Designing a minibinder against Fusarium 1-acyldihydroxyacetone-phosphate reductase

A lone glutamate stands out at this site on 1-acyldihydroxyacetone-phosphate reductase from Fusarium, a negative charge on a largely hydrophobic helix face. Nearby runs a β-strand rich in aliphatic side chains. All structures and binding outcomes described here come from computation, and none has been measured.

Target sequence: MKKTVLITGCSIGGLGNALAYEFLKVGYHVIATARDTEKIGPLANKPDVDIFQLDVTLPESISCCLAKIQAMEIKLDILVNNAGCASFNPLVHADVNAAKALYDVNVWGSLRVTQAFIPLLVSSQGVILNIASMAGAVPLAWQGKCLRQFNTL

Starting binder, 77 residues: SDDEEFEFLIRLVTRVFLKRLRRSDDDDDDLEMFVNVQFPHTGRFLVAHFVGNRVTYYYNDDDERVRRPDLELFRLR

In silico complex, binder last:
């Protein structure tokens, strides 16, 4: 039976989009999501891809996406939290504090998605793949000591 | 098994990371990525830290039955 992965942040040019192609190559059904699904590009035309709109900062968007997954009556085997990690552009923001706040919002978005999907993932014995791509990621570099803080997501 | 799923996911992410590294204009030492793999049904989690073409693995301390993946399976080229 074909396994299913949901990937947040699948806009073309990003890591999520590239991950989607790799999952397709190994026989997964891919649910590709983005805030603007028109930016997902040619991935949307591949067989075994479903496209859902998802804004990880909006609880209503997360609830809607979860309901669509539940209506498909499938096992969700993998959740990939990638939104906000690969597409941040600090040159858009003159204010360093606004740039830091944007990173914090994207991290909280991954937490919200995880909390919403965890019952499905426990039921399916699935896996969560969290991706962070940040220069100077000192808190993430201490994960060997701080990993227990994230076990309760 | 969780170990098999971890190895599968890390290999897949490694392929994507290597492709992006080869297409990057940046120095290799500027590319950094953390990948956290969580298994909600068992409470296990593992972290892979990519810096250029090197990877370091971390495991949670609460599960002494957790074996580190064979590093030869995840070696970057």
């Amino acid at each position: 039976m074909k396994k299913t992965v949901l990937i947040t942040g699948c806009s073309i040019g990003g890591l999520g989009n590239a991950l989607a192609y790799e999952f397709l190559k190994v026989g997964y059904h891919v649910i590709a999501t983005a805030r603007d699904t028109e930016k997902i590009g040619p991935l949307a035309n591949k067989p075994d891809v479903d496209i859902f709109q998802l804004d990880v900062t909006l609880p209503e968007s997360i609830s809607c996406c979860l309901a669509k997954i539940q209506a498909m009556e499938i096992k969700l085997d993998i959740l990939v939290n990638n939104a906000g990690c690969a597409s941040f552009n600090p040159l858009v923001h003159a204010d360093v504090n606004a740039a830091k706040a944007l990173y914090d919002v994207n991290v909280w978005g991954s937490l919200r998605v995880t909390q919403a999907f965890i019952p499905l993932l426990v039921s399916s014995q699935g896996v969560i793949l969290n991706i962070a791509s940040m220069a100077g990621a000192v808190p993430l570099a201490w994960q060997g000591k701080c990993l227990r803080q994230f076990n309760t997501l | 098994s969780d170990d098999e799923e971890f190895e599968f996911l890390i290999r897949l992410v490694t392929r994507v990371f290597l492709k992006r590294l080869r297409r990057s204009d940046d120095d290799d030492d500027d590319l950094e990525m953390f990948v956290n793999v969580q298994f909600p049904h068992t409470g296990r989690f593992l972290v892979a830290h990519f810096v250029g073409n090197r990877v370091t693995y971390y495991y949670n301390d609460d599960d002494e039955r957790v074996r580190r993946p064979d590093l030869e399976l995840f070696r970057l080229r």

That glutamate is the target's Glu22, and it initially forms salt bridges with Arg15 and Lys19 in the binder's first helix. Along the same binder helix, Phe8, Leu9, Leu12 and Val16 cover a target patch that includes Leu19, Phe23 and Val26. The binder's first strand pairs with the target's strand, with Phe34, Asn36 and Gln38 making backbone hydrogen bonds to target Ala132, Asn130 and Ile128, respectively. Each round mutates the best design so far and is compared with it.

Round 1. E5D, R20D and N36R together score about level with the starting design, which is kept. In the binder's helix, position 5 stays peripheral, while Asp20 loses the arginine's hydrogen bond to the target's Gly13 backbone and its contact with target Leu15. On the binder's strand, Arg36 keeps the backbone pairing with target Asn130 but gives up the asparagine's other contacts there. These side-chain interactions appear dispensable, although new packing elsewhere may compensate.

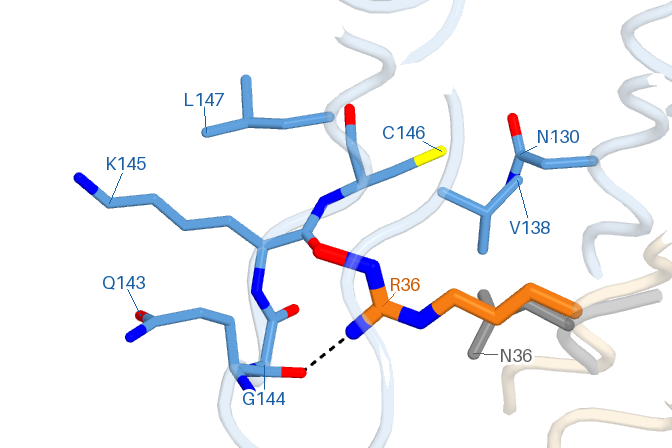
N36R, with the old side chain in gray, the new one in orange, and target residues including Asn130, Gln143 and Leu147 in blue. Each close-up shows one of several predicted models, with close polar atoms joined by dashes; the text goes by what most predictions agree on, which may be fewer bonds.

Round 2. K19Y and V47N bring a large predicted loss and are discarded. The binder's Lys19 forms a salt bridge with target Glu22, despite the like charge of target Lys25 nearby, and Val47 on its second strand only grazes target Leu147. The variant cannot be placed reliably, so its contacts are unknown. Losing the charge pair could be responsible, as could replacing a strand-favoring valine with asparagine.

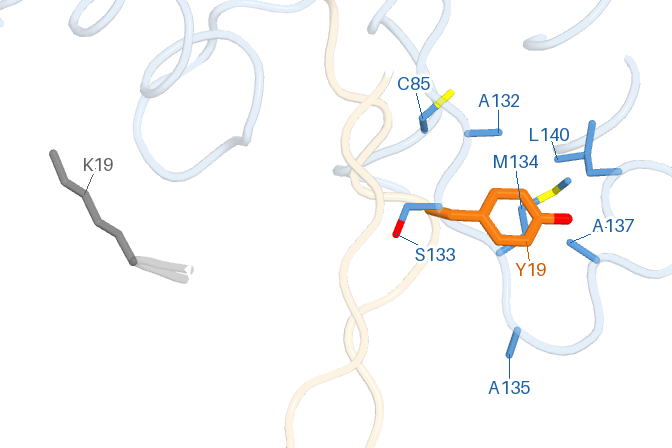
K19Y, with the variant laid onto the earlier design's pose and target residues including Cys85, Met134 and Leu140 drawn.

Round 3. With V16A, N36L and F45R, predicted binding is essentially unchanged, and none is kept. The binder's smaller Ala16 still touches target Ala18 and Leu19 but no longer reaches Leu15 or Glu22. On the binder's strands, Leu36 preserves the backbone pairing and meets target Trp142, while Arg45 loses the phenylalanine's packing against target Leu147 and Asn151. The binder shifts, trading several helix contacts, so gains and losses may cancel.

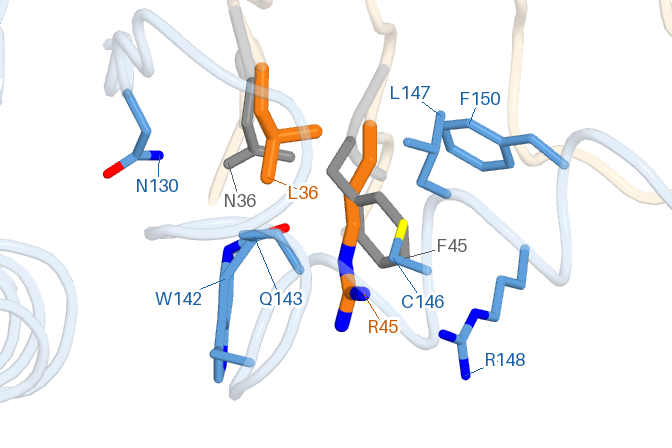
N36L and F45R with target residues including Asn130, Trp142, Cys146 and Leu147.

Round 4. E5K and V13I yield neither a predicted gain nor a loss, so the starting design stays. Binder Lys5 adds a hydrogen bond to the backbone of target Gln125, and binder Ile13 rests against target Leu129 just as valine does. A hydrogen bond from a flexible lysine often earns little because water competes for it, which may apply here.

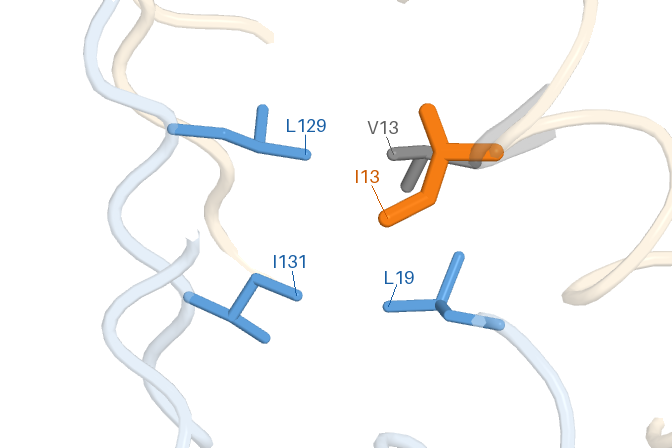
V13I beside target Leu19, Leu129 and Ile131.

Round 5. The variant with Q38R, Y59H and D61S performs much like the starting design in silico and is set aside. Binder Arg38 maintains the backbone bond to target Ile128 and reaches target Gln143, while binder positions 59 and 61 make no lasting contact before or after. Elsewhere, the binder's Phe8 and Pro40 lose touch with target Phe23 and Ile118, respectively.

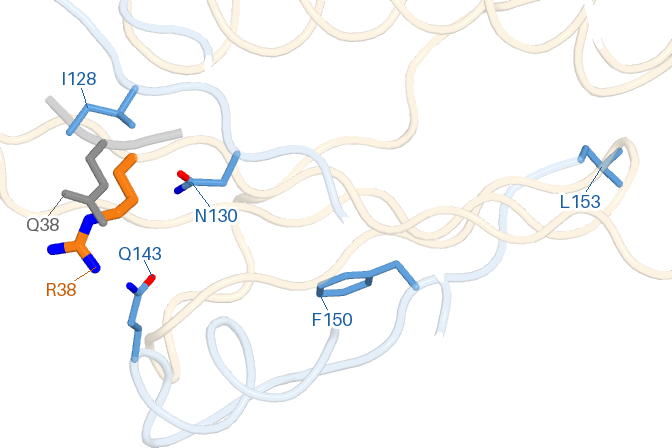
Q38R with target residues including Ile128, Asn130 and Gln143.

Round 6. V16A, Q38Y and P40V give a design that is predicted to bind more tightly, and it becomes the best design so far. In the loop after the binder's first strand, Pro40 touches target Ile118 and Ile128. Val40 instead nestles among target Leu121, Val122, Gly126 and Ile128, and makes a backbone hydrogen bond with Gly126. Proline lacks an amide hydrogen, so replacing it plausibly lets the strand pairing extend. Binder Tyr38 adds packing against target Ile128, and binder Ala16 again touches only target Ala18 and Leu19. The pose also shifts, and no single mutation can take the credit.

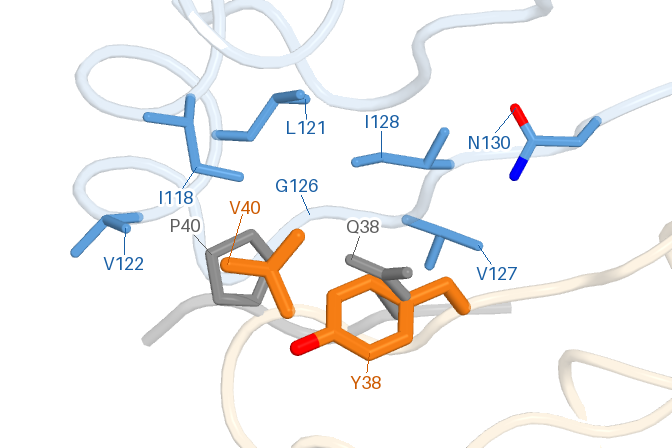
P40V and Q38Y with target residues including Leu121, Val122, Gly126 and Ile128.

Round 7. R15K and D61S score on a par with the best design so far and are not retained. By now the binder's Arg15 lies against target Glu22 without a salt bridge, and lysine, also long and positive, does the same despite a shift in pose. Position 61, in a binder loop, remains off the interface.

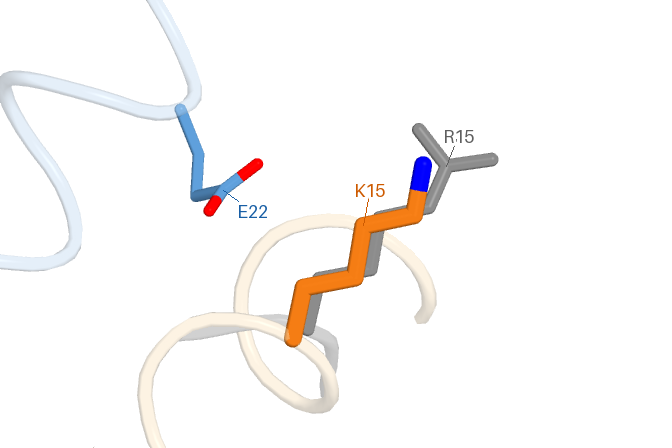
R15K beside target Glu22.

Round 8. The pair F17I and Y58V outperforms the best design so far in silico, and both mutations are carried forward. In the binder's helix, Ile17 only brushes target Leu15, like the phenylalanine it replaces. On the binder's third strand, Val58 gives up the tyrosine's contact with target Leu147. The contacts do not explain the gain. Since the pose shifts, the smaller side chains may change how the binder packs internally or settles on the target.

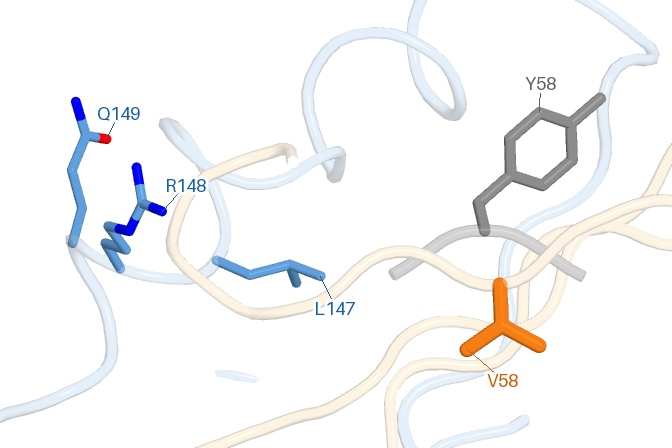
Y58V with target Leu147, Arg148 and Gln149.

Round 9. With E32S, Y38R and F39K, the design is expected to be a weaker binder and is dropped. All three sit on the binder's first strand. Ser32 gains a backbone bond with target Met134, but Arg38 retains only its backbone pairing, losing the tyrosine's packing against target Ile128 and its hydrogen bond to target Asn151. Lys39 trades the phenylalanine's contact with target Val127 for a hydrogen bond to the target's Gln125 backbone. One reasonable inference is that two adjacent charged side chains cover this hydrophobic stretch poorly.

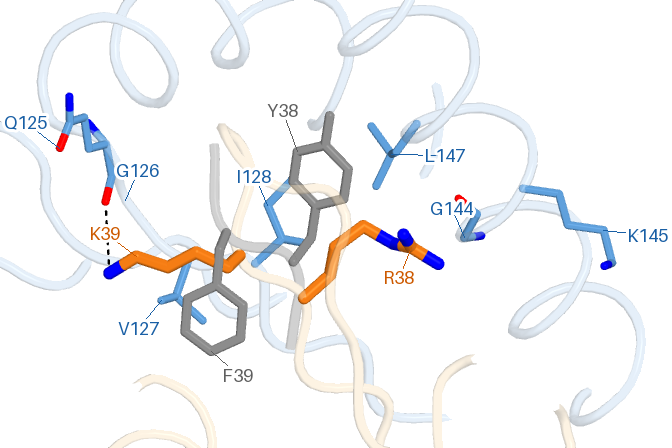
Y38R and F39K with target residues including Gln125, Val127 and Ile128.

Round 10. E32Y and N60F score below the best design so far and are left behind. Binder Tyr32 lies against target Met134, as the glutamate does, and binder loop position 60 has no stable target contact with either side chain. The contacts offer no clear cause, although replacing a turn-friendly asparagine with phenylalanine could strain the loop.

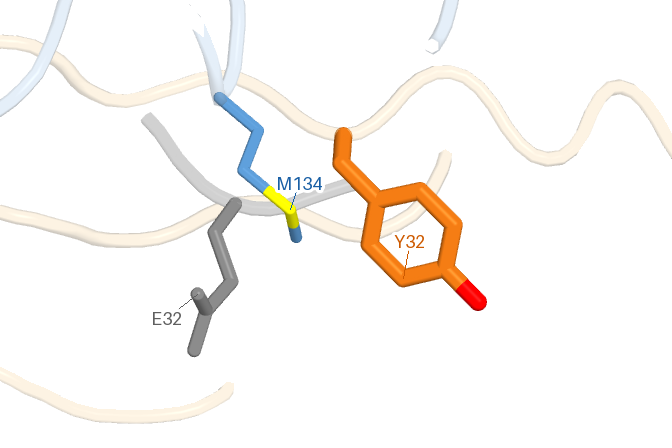
E32Y beside target Met134.

Round 11. D26I and Y38T make no appreciable difference to predicted binding, and neither is adopted. Binder loop position 26 stays clear of the target. Binder Thr38 keeps the backbone bond with target Ile128 and exchanges the tyrosine's side-chain contacts for one with target Leu147. Threonine suits β-strands, and new contacts elsewhere, including binder Leu31 against target Phe88, may help offset the missing ring.

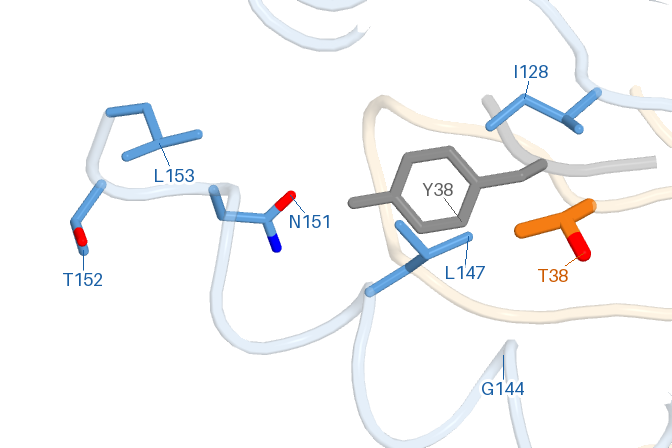
Y38T with target residues including Ile128, Gly144, Leu147 and Asn151.

Round 12. After A16L and R20K, the binder is predicted to bind far more weakly, and both mutations are rejected. Its Leu16 reaches target Leu15 and Glu22 as well as Ala18 and Leu19. Its Lys20 loses the arginine's hydrogen bond to target Gly13 and its packing against target Gly14, Leu15 and Ala18. Round 1 loses that hydrogen bond without a net penalty, so crowding by Leu16 is a plausible cause. Valine at binder position 16 touches the same residues, but the longer leucine may wedge the helices apart. Neither mutation is tested alone, so this remains an inference.

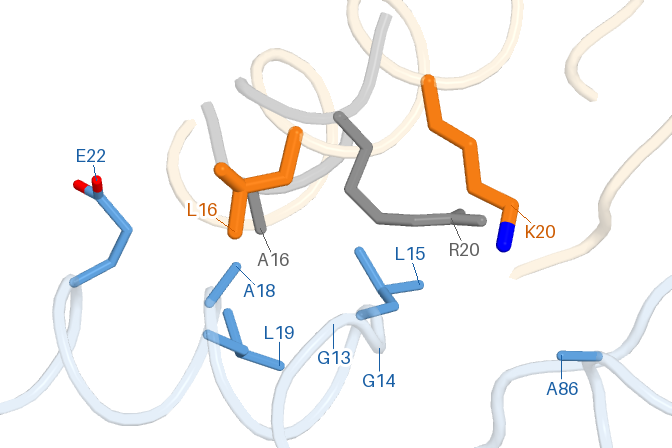
A16L and R20K with target residues including Gly13, Leu15, Ala18, Leu19 and Glu22.

Round 13. R15A, F39L and V47L produce a predicted loss and are not kept. The binder's Ala15 still touches target Glu22, its Leu39 still touches target Val127, and its position 47 stays off the interface. Elsewhere, binder Val35 loses contact with target Ile131, though other contacts form. The smaller side chains at 15 and 39 may cover their partners less fully, but the contacts do not single out a cause.

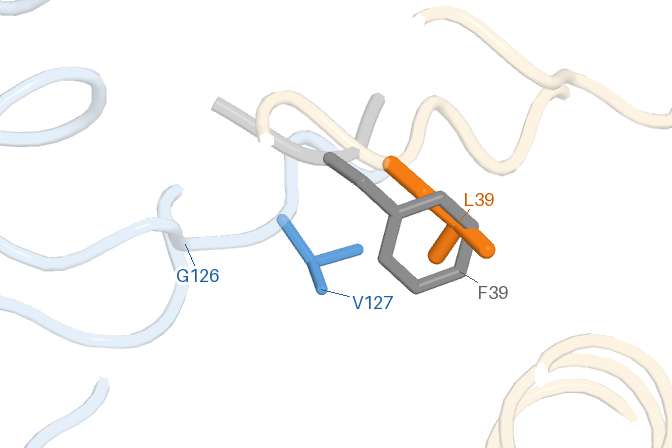
F39L beside target Gly126 and Val127.

Round 14. A design carrying V13L and R20V is expected to bind about as well as the best design so far, which stands. Binder Leu13 extends from target Leu19 to touch Leu15 too. Binder Val20 also meets target Leu15 but loses the arginine's other contacts, including the bond to target Gly13. As in round 1, that hydrogen bond appears replaceable.

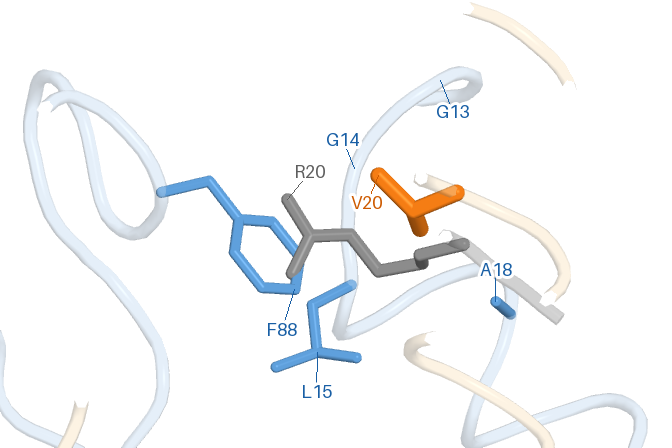
R20V with target residues including Gly13, Gly14, Leu15 and Ala18.

Round 15. H41G and N60Y score about even with the best design so far and are passed over. In the binder's loops, Gly41 only skims target Gln125, where histidine makes a firmer contact, and Tyr60 does not engage the target. An aromatic residue is thus tolerated at binder position 60 in this combination, which weakens the loop-strain explanation for round 10.

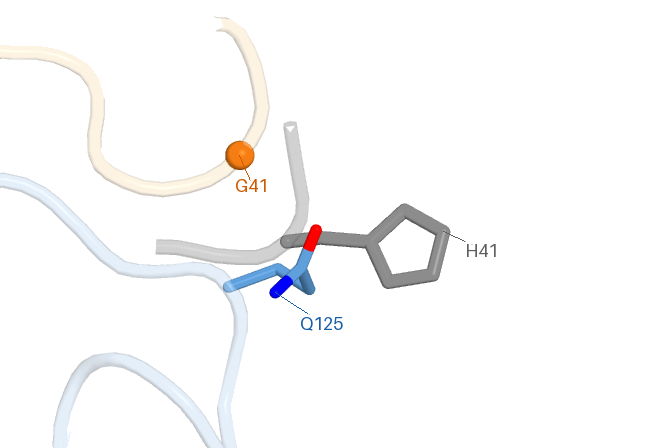
H41G beside target Gln125.

Round 16. The combination of L12Y, E32A and D61I underperforms in silico and is discarded. Binder Tyr12 keeps the leucine's contacts with target Phe23 and Val26 but loses Glu22, and the neighboring binder Phe8 comes away from target Val26 and Tyr28. The binder's Ala32 still meets target Met134, and its Ile61 gains target Ala141. The bulky tyrosine may disturb the helix packing, though the other mutations could contribute.

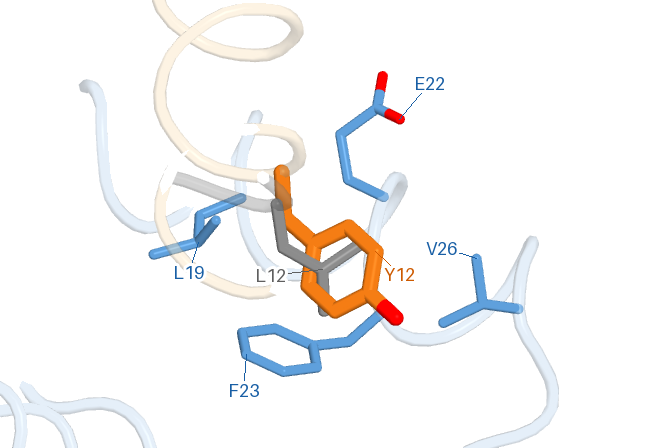
L12Y among target Leu19, Glu22, Phe23 and Val26.

Round 17. S24N and Y38T leave predicted binding about where it is, and neither is carried forward. Binder loop position 24 makes no sustained contact either way. Binder Thr38 again holds the backbone bond to target Ile128 and touches target Leu147 in place of the tyrosine's side-chain contacts. Together with round 11, this suggests that the position does not require a ring.

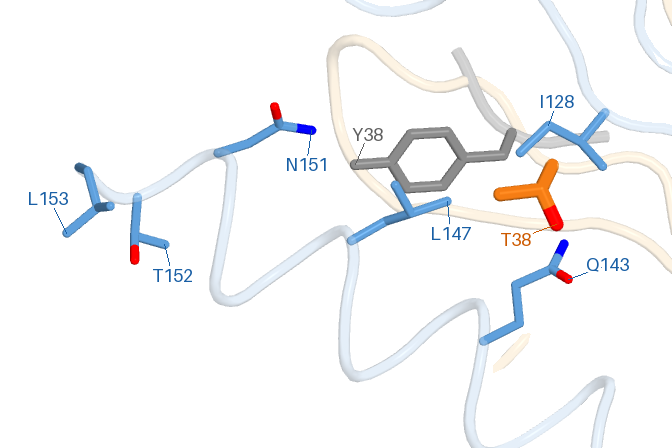
Y38T with target residues including Ile128, Gln143, Leu147 and Asn151.

The best design overall comes from round 8 and carries V16A, F17I, Q38Y, P40V and Y58V. It scores above the starting design, and its interface is predicted with confidence.

Final sequence: SDDEEFEFLIRLVTRAILKRLRRSDDDDDDLEMFVNVYFVHTGRFLVAHFVGNRVTYVYNDDDERVRRPDLELFRLR

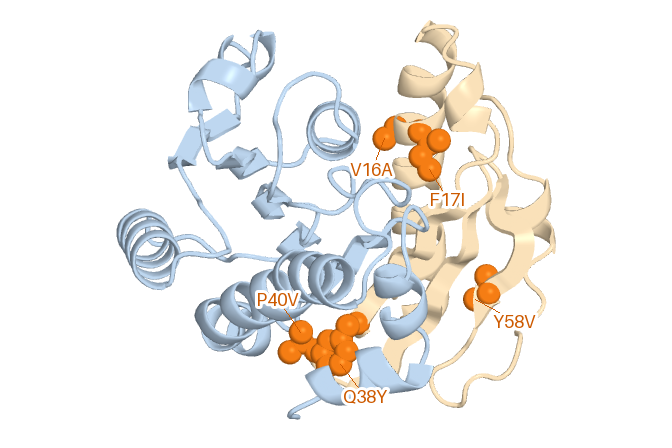
The whole final complex, with the target in pale blue, the binder in pale orange and the side chains that differ from the start as orange spheres.

Against this target, the predictions favor a binder that pairs a strand with the target's strand and lays a helix across the adjacent hydrophobic face. Binder positions 34, 36, 38 and 40 make backbone bonds to target Ala132, Asn130, Ile128 and Gly126. The favored design has valine at 40 near target Leu121 and Val122, phenylalanine at 39 over target Val127, and tyrosine at 38, where threonine does about as well.

On the binder's helix, the predictions favor hydrophobic side chains at 8, 9, 12 and 13, a small one at 16, and long, positive ones at 15 and 19 beside target Glu22. Binder Ile17 and Val58 are favored as a pair despite making little target contact.

The changes to avoid, each seen only alongside other mutations, are added bulk at binder positions 12 or 16, removal of the positive charge at 15 or 19, and replacement of Phe39. Every variant that replaces the binder's Glu32 also scores lower, so keeping it is prudent, even though its contacts do not show why.